# Editing a helical minibinder against a PadR family regulator

The target is a PadR family transcriptional regulator from Cytophagales: MIETRLGDFEETVMLIVGILGDAEAYAFRIAKAFEQRTGRSISIGAVHSTLDRLETKGFVRSSLKNATSERGDRKKRIFVITALGKRVLKESMEFKVQLWKEYPAFAGKLGLTE

The starting design is a 68-residue minibinder: SEREALAEDQRALADFERQRRSLRAEIAAGGPDLAEKRLELLEAELNIQLYRRRIRARRRRIAELEAQ

Predicted complex (target, then binder):
Amino acid sequence: MIETRLGDFEETVMLIVGILGDAEAYAFRIAKAFEQRTGRSISIGAVHSTLDRLETKGFVRSSLKNATSERGDRKKRIFVITALGKRVLKESMEFKVQLWKEYPAFAGKLGLTE
Amino acid sequence: SEREALAEDQRALADFERQRRSLRAEIAAGGPDLAEKRLELLEAELNIQLYRRRIRARRRRIAELEAQ
Repeated sequence: MIETRLGDFEETVMLIVGILGDAEAYAFRIAKAFEQRTGRSISIGAVHSTLDRLETKGFVRSSLKNATSERGDRKKRIFVITALGKRVLKESMEFKVQLWKEYPAFAGKLGLTE
Repeated sequence: SEREALAEDQRALADFERQRRSLRAEIAAGGPDLAEKRLELLEAELNIQLYRRRIRARRRRIAELEAQ
């Protein structure tokens, strides 16, 4: 039984880490990408604390690297999803997909154009 | 090992402290992207606080192991 389910915000942050990819996923860029995709503002502090919790749980790992999008000498704390993190994220997504499929044929019959 | 992890964290902290100094100088000099630089400074400061805590915890663990 999996006791390590993700909160919604943790899940979104992990997805964004994966989307940004190697050498791009540091807190500032994650916050910017979150805002661009959700239309909602988020503080770097909230992203930073969430990444710290995810790293403590073993779902992400960080290292000090030059960011691909940065041309200067300034290294960033870059995050990647671990094998464990990928498993937990996959299970979380599959669970939601399963529930969506169980939703009375509402989504398929009504067409979600809104 | 704990000592190797400590050395890595110490190097990371030093890098973040250099970034803080550089960003503070850039902000004081003015110029473009001031808001972005202030956010980068905040990120560096958060990492400094985190790594200072990590280093203290690693030193305590090493001291405990060596006291056995």

The site on the target combines helical residues (Ala27, Phe28, Ile44, His48, Asp52 and Glu55) with Leu64 on a strand and a positively charged stretch of loop and strand, Arg74 to Arg77. The binder's first helix lies against target Leu64, Arg74 and Lys75, while its second spans the target's helical surface and reaches Arg74, Lys76 and Arg77.

All structures and binding effects here are computed, and only experiments could confirm them. Each round edits the best design so far.

## Round 1: Tryptophan in place of Gln19

Q: Up, down or flat: how does this edit affect predicted binding?

A: Down. On the first helix, glutamine rests against target Arg74 and hydrogen-bonds to the backbone of target Lys75. Tryptophan touches both, plus target Leu64, but loses the hydrogen bond. The extra packing apparently does not compensate.

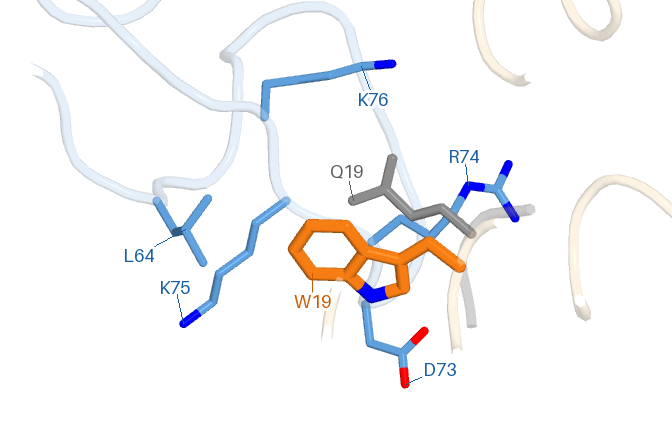
Tryptophan (orange) in place of Gln19 (gray), with target residues including Leu64, Arg74 and Lys75 in blue. Each close-up shows one of several predicted models, with close polar atoms joined by dashes; the text follows the consensus of the predictions, so the two can differ.

## Round 2: Asparagine in place of Asp15

Q: True or false: this edit is predicted to favor binding.

A: True, and it is carried forward. Both side chains reach from the first helix to target Leu64, but asparagine adds a hydrogen bond to the backbone of target Lys75. Its amide can donate a hydrogen where aspartate cannot, which may explain the gain, although binder Glu40 loses its salt bridge to target Lys76.

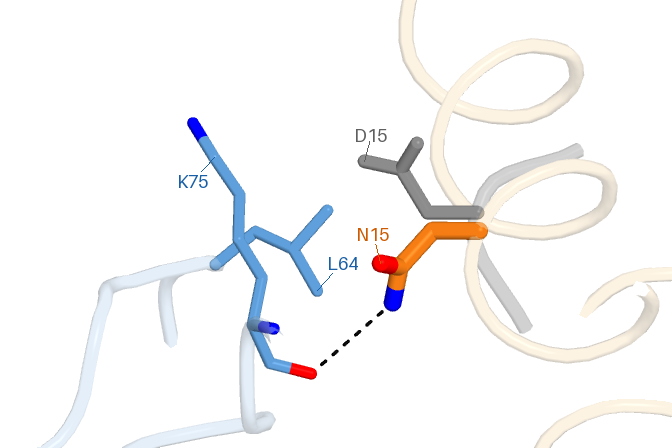
Asparagine in place of Asp15, with target Leu64 and Lys75.

## Round 3: Asparagine in place of Glu43

Q: Does this edit improve modelled recognition of the target?

A: No, it worsens. Glutamate on the second helix hydrogen-bonds to the backbone of target Ala27 and Phe28. Asparagine instead touches Phe28 and bonds to target His48, which loses its bond to binder Asn47. The shorter side chain probably cannot reach that backbone.

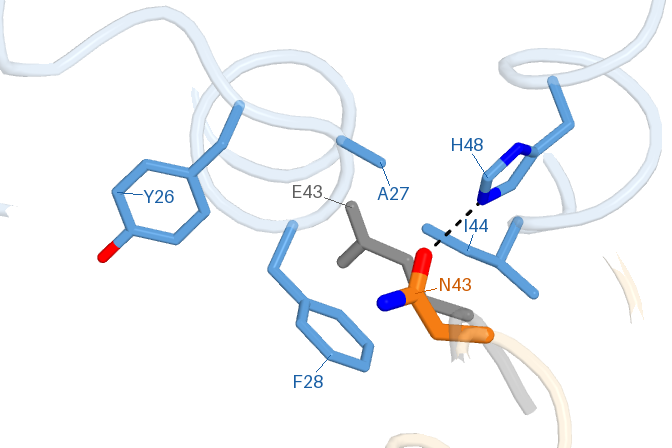
Asparagine in place of Glu43, with target Ala27, Phe28 and His48.

## Round 4: Aspartate in place of Glu43

Q: Does computed binding go up, go down or stay flat?

A: It goes down. Aspartate keeps the negative charge, yet it too trades the backbone bonds for one to target His48, again at binder Asn47's expense. Together, the two edits suggest that charge cannot substitute for glutamate's length.

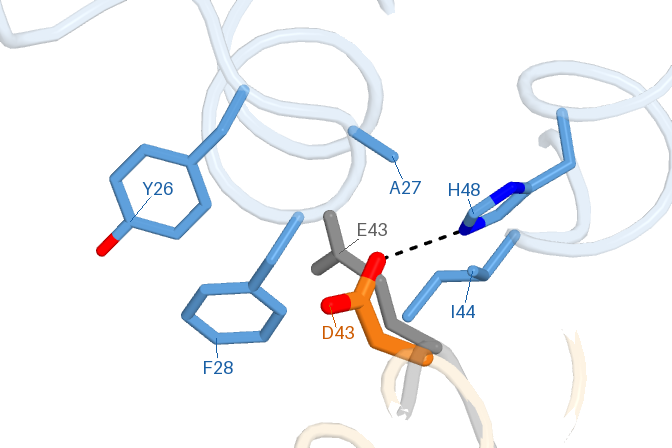
Aspartate in place of Glu43, with target Ala27, Phe28 and His48.

## Round 5: Lysine in place of Gln19

Q: True or false: lysine here is expected to favor binding.

A: False; predicted binding is far worse. Lysine keeps the bond to the backbone of target Lys75, but stops packing against target Arg74 and brings a positive charge near target Lys76. Binder Asn15 and Ser22 also lose hydrogen bonds. Repulsion from this basic stretch is a likely cause.

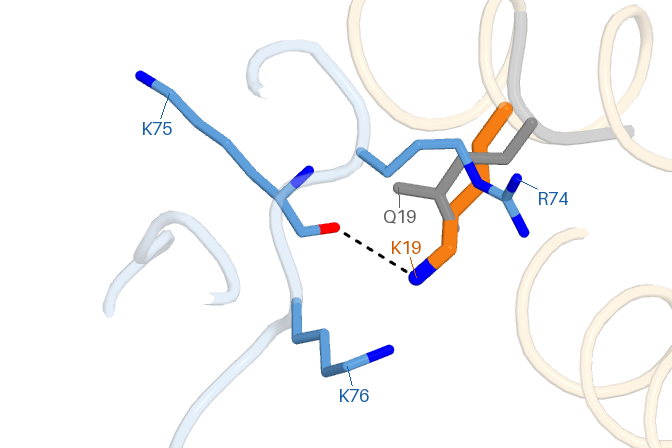
Lysine in place of Gln19, with target Arg74, Lys75 and Lys76.

## Round 6: Phenylalanine in place of Leu50

Q: Does this edit confer better predicted recognition?

A: Yes, and it joins Asn15 in the best design so far. Leucine on the second helix touches target His48 and Asp52; phenylalanine touches Asp52 and Arg77. Binder Phe16 and Asn47 also settle against Arg77, and binder Glu40 regains its bridge to target Lys76.

Aromatic rings pair well with arginine's flat end. Closer packing there may outweigh the losses: binder Asn15's backbone bond, and the contacts of binder Glu36 and Leu46 with target Phe28 and Ile44, respectively.

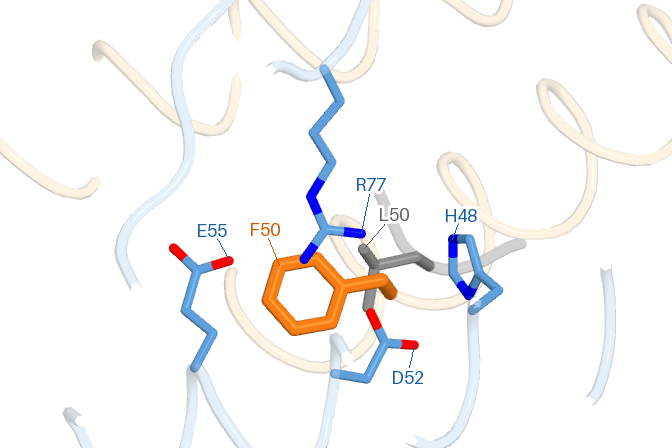
Phenylalanine in place of Leu50, with target His48, Asp52 and Arg77.

## Round 7: Asparagine in place of Leu39

Q: Up, down or flat: where does modelled binding move?

A: Up, so Asn39 is kept alongside Asn15 and Phe50. At this second-helix position, both leucine and asparagine lie against target Phe28 and Ile44. Elsewhere, binder Ser22 loses its hydrogen bond to target Arg74. These contacts do not explain the improvement.

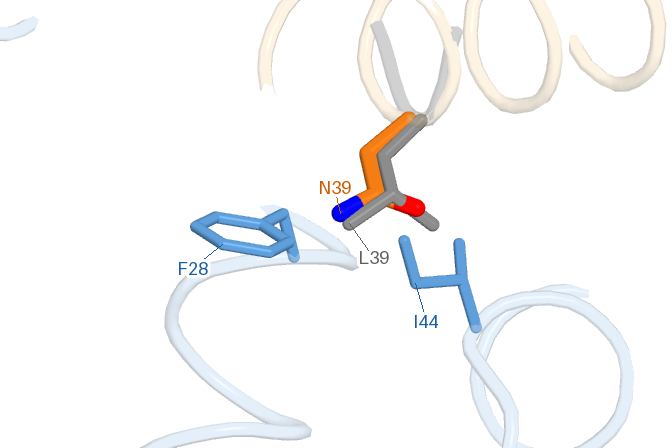
Asparagine in place of Leu39, with target Phe28 and Ile44.

## Round 8: Histidine in place of Asn39

Q: True or false: relative to the best design so far, histidine is predicted to favor binding.

A: False; predicted binding is about the same, and asparagine stays. Histidine meets the same target residues, Phe28 and Ile44, suggesting room for either polar side chain.

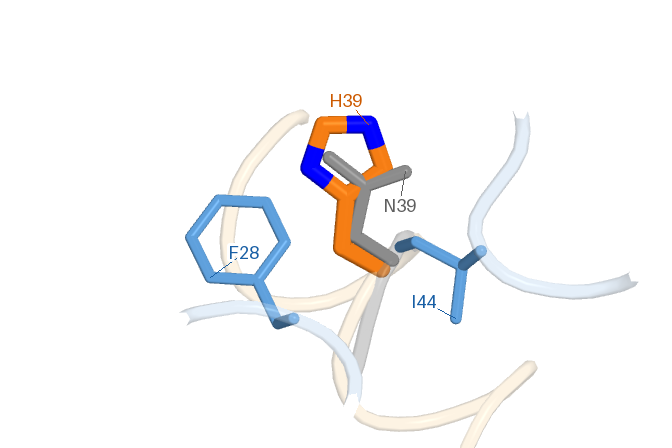
Histidine in place of Asn39, with target Phe28 and Ile44.

## Round 9: Valine in place of Leu46

Q: Does valine improve computed recognition of the target?

A: No, it worsens greatly. Both residues touch target His48 from the second helix, but with valine, binder Asn47 loses its hydrogen bond to that histidine, while binder Ser22 regains one to target Arg74. Valine is shorter and less suited to helices, so it may support this region poorly, though the contacts only partly explain so large a drop.

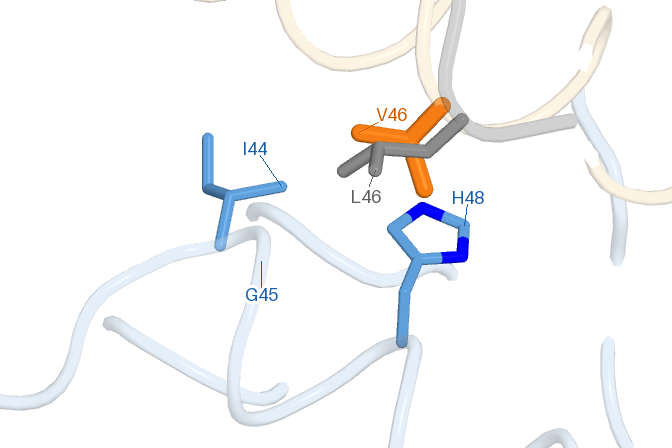
Valine in place of Leu46, with target Ile44, Gly45 and His48.

## Round 10: Glutamate in place of Ser22

Q: Is predicted binding up, down or flat with this edit?

A: Flat, so serine stays. Serine on the first helix only grazes target Arg74, whereas glutamate forms a salt bridge with it. That arginine already pairs with binder Glu26 and Glu40, so another acid may add little.

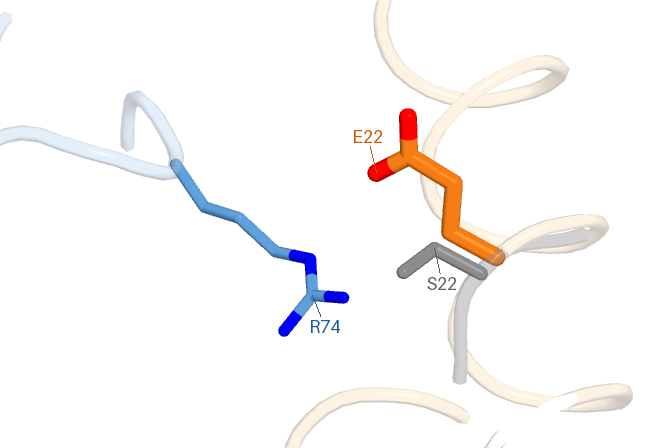
Glutamate in place of Ser22, with target Arg74.

## Round 11: Phenylalanine in place of Leu46

Q: True or false: this edit favors binding in the model.

A: False; modelled binding hardly changes, and leucine stays. The ring keeps the contact with target His48 and adds target Gly45, while binder Leu42 reaches target Ile44. However, binder Asn39 loses Ile44 and binder Glu43 loses its hold on target Ala27. The gains and losses may cancel.

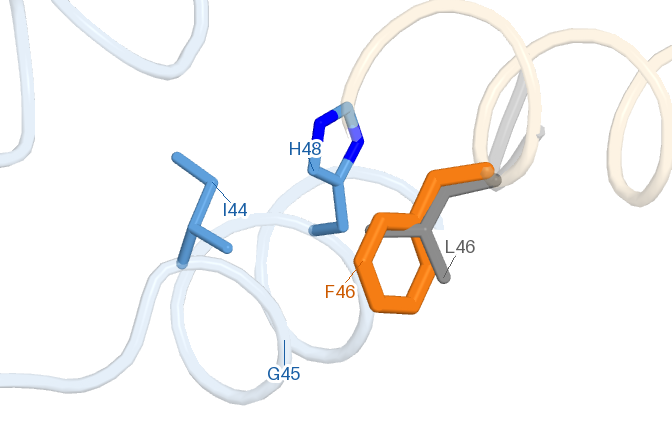
Phenylalanine in place of Leu46, with target Ile44, Gly45 and His48.

## Round 12: Leucine in place of Glu26

Q: Is leucine expected to improve recognition?

A: No; predicted recognition is essentially unaffected, and glutamate stays. Its salt bridge from the first helix to target Arg74 gives way to a glancing contact. That bridge seems dispensable, perhaps because binder Glu40 still pairs with the arginine.

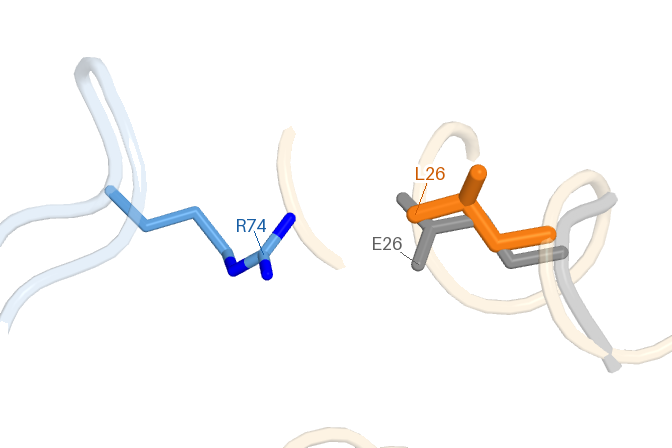
Leucine in place of Glu26, with target Arg74.

## Round 13: Glycine in place of Phe50

Q: Up, down or flat: what happens to computed binding?

A: Down. Glycine loses the ring's packing against target Arg77 and scarcely reaches target Asp52. Binder Arg54 also ends up near the like-charged Arg77. Lost packing, repulsion and glycine's tendency to loosen helices could all contribute.

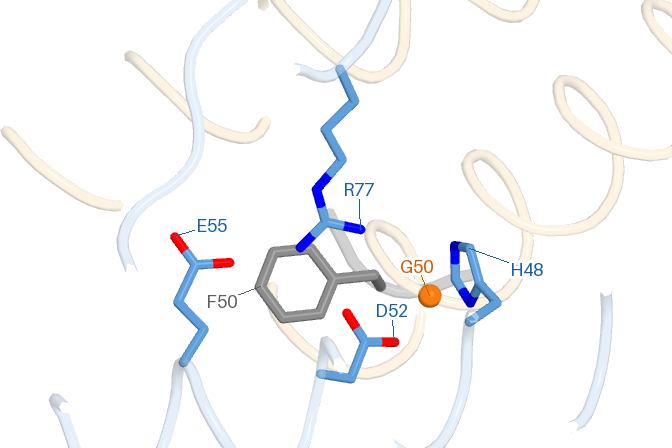
Glycine in place of Phe50, with target Asp52 and Arg77.

## Round 14: Leucine in place of Glu40

Q: True or false: leucine here is predicted to strengthen binding.

A: False; it is predicted to weaken it. Glutamate on the second helix forms salt bridges with target Arg74 and Lys76. Leucine exchanges them for contact with target Phe28, apparently a poor trade beside so much positive charge.

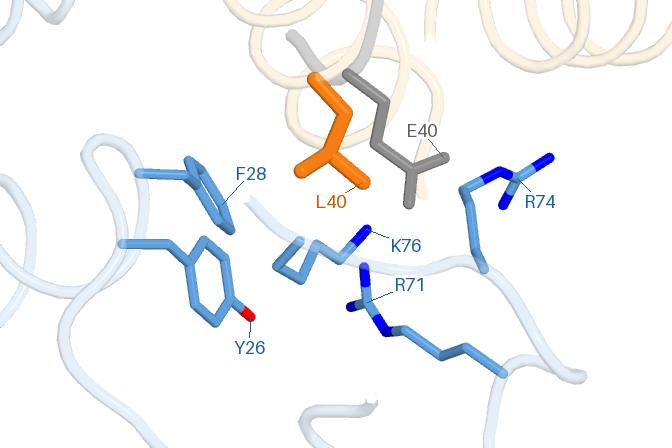
Leucine in place of Glu40, with target Phe28, Arg74 and Lys76.

## Round 15: Aspartate in place of Tyr51

Q: Does this edit confer better modelled recognition?

A: No, it worsens. Tyrosine on the second helix lies against target Arg77, and aspartate replaces that packing with a salt bridge. The ring's broad surface seems worth more here, perhaps because charged groups must shed water to pair.

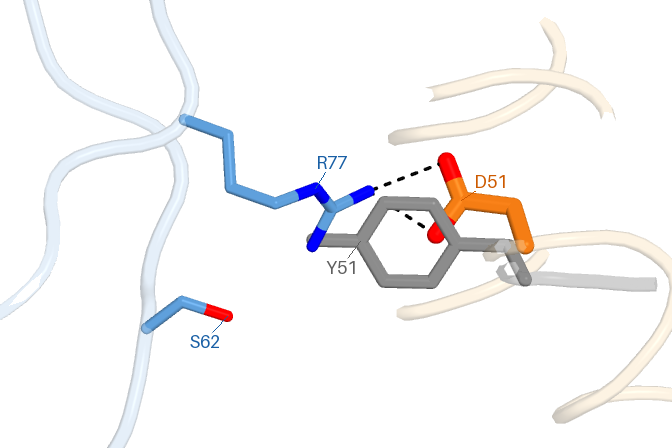
Aspartate in place of Tyr51, with target Ser62 and Arg77.

## Round 16: Arginine in place of Glu40

Q: Does predicted binding rise, fall or stay flat?

A: It falls. Arginine touches target Phe28 and pairs with target Glu70, but gives up the bridges to target Arg74 and Lys76 and puts positive charge near that lysine. New first-helix contacts do not rescue it. As with leucine, losing the acid is the likely cost.

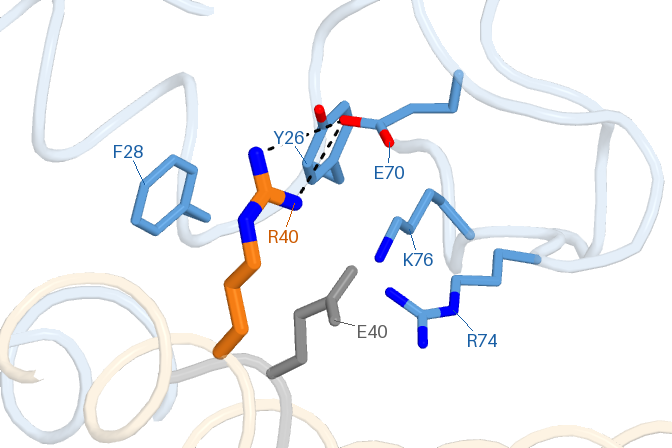
Arginine in place of Glu40, with target Phe28, Glu70, Arg74 and Lys76.

## Round 17: Tyrosine in place of Asn47

Q: True or false: this edit is expected to favor binding.

A: False; predicted binding drops sharply. Asparagine on the second helix hydrogen-bonds to target His48 and Arg77, while tyrosine only leans on them. Binder Glu43 also loses its bond to the backbone of target Phe28, and binder Leu46 loses contact with His48. The bulky ring probably disrupts a closely fitted polar network.

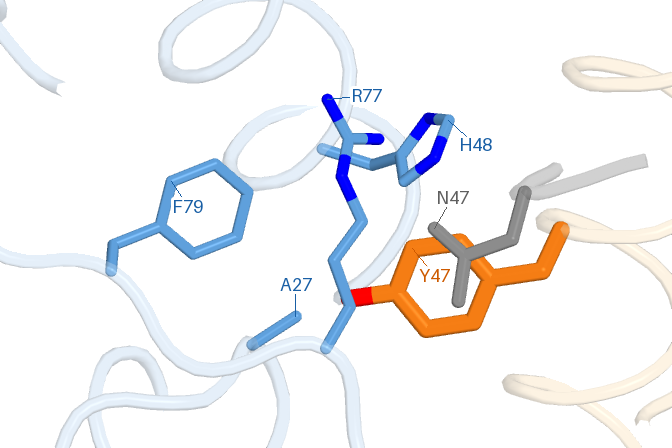
Tyrosine in place of Asn47, with target Ala27, His48 and Arg77.

## What this target wants from a binder

The best design overall carries asparagine in place of Asp15, asparagine in place of Leu39 and phenylalanine in place of Leu50. Its predicted binding is far better than the starting design's, and its interface is modelled with confidence.

Its sequence is: SEREALAEDQRALANFERQRRSLRAEIAAGGPDLAEKRNELLEAELNIQFYRRRIRARRRRIAELEAQ

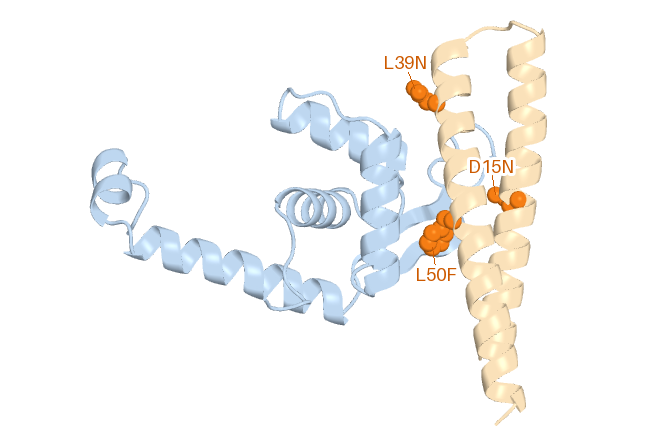
The whole final complex, with the target in pale blue, the binder in pale orange and the side chains that differ from the start as orange spheres.

The predictions favor a precise polar core on the binder's second helix: Glu43 reaching the backbone of target Ala27 and Phe28, compact Asn47 linking target His48 and Arg77, and acidic Glu40 pairing with target Arg74 and Lys76. Around it, they favor aromatic rings at binder positions 50 and 51 against target Arg77, leucine or phenylalanine at 46, and asparagine or histidine at 39.

On the first helix, they favor neutral amides at 15 and 19. Adding an acid at 22 or removing the one at 26 matters little, so a salt bridge's value appears to depend on where it sits.

The predictions argue against shortening binder Glu43, putting positive charge at 19 or 40, or placing bulky rings at 19 or 47. They also disfavor leucine at 40, valine at 46, glycine at 50 and aspartate at 51.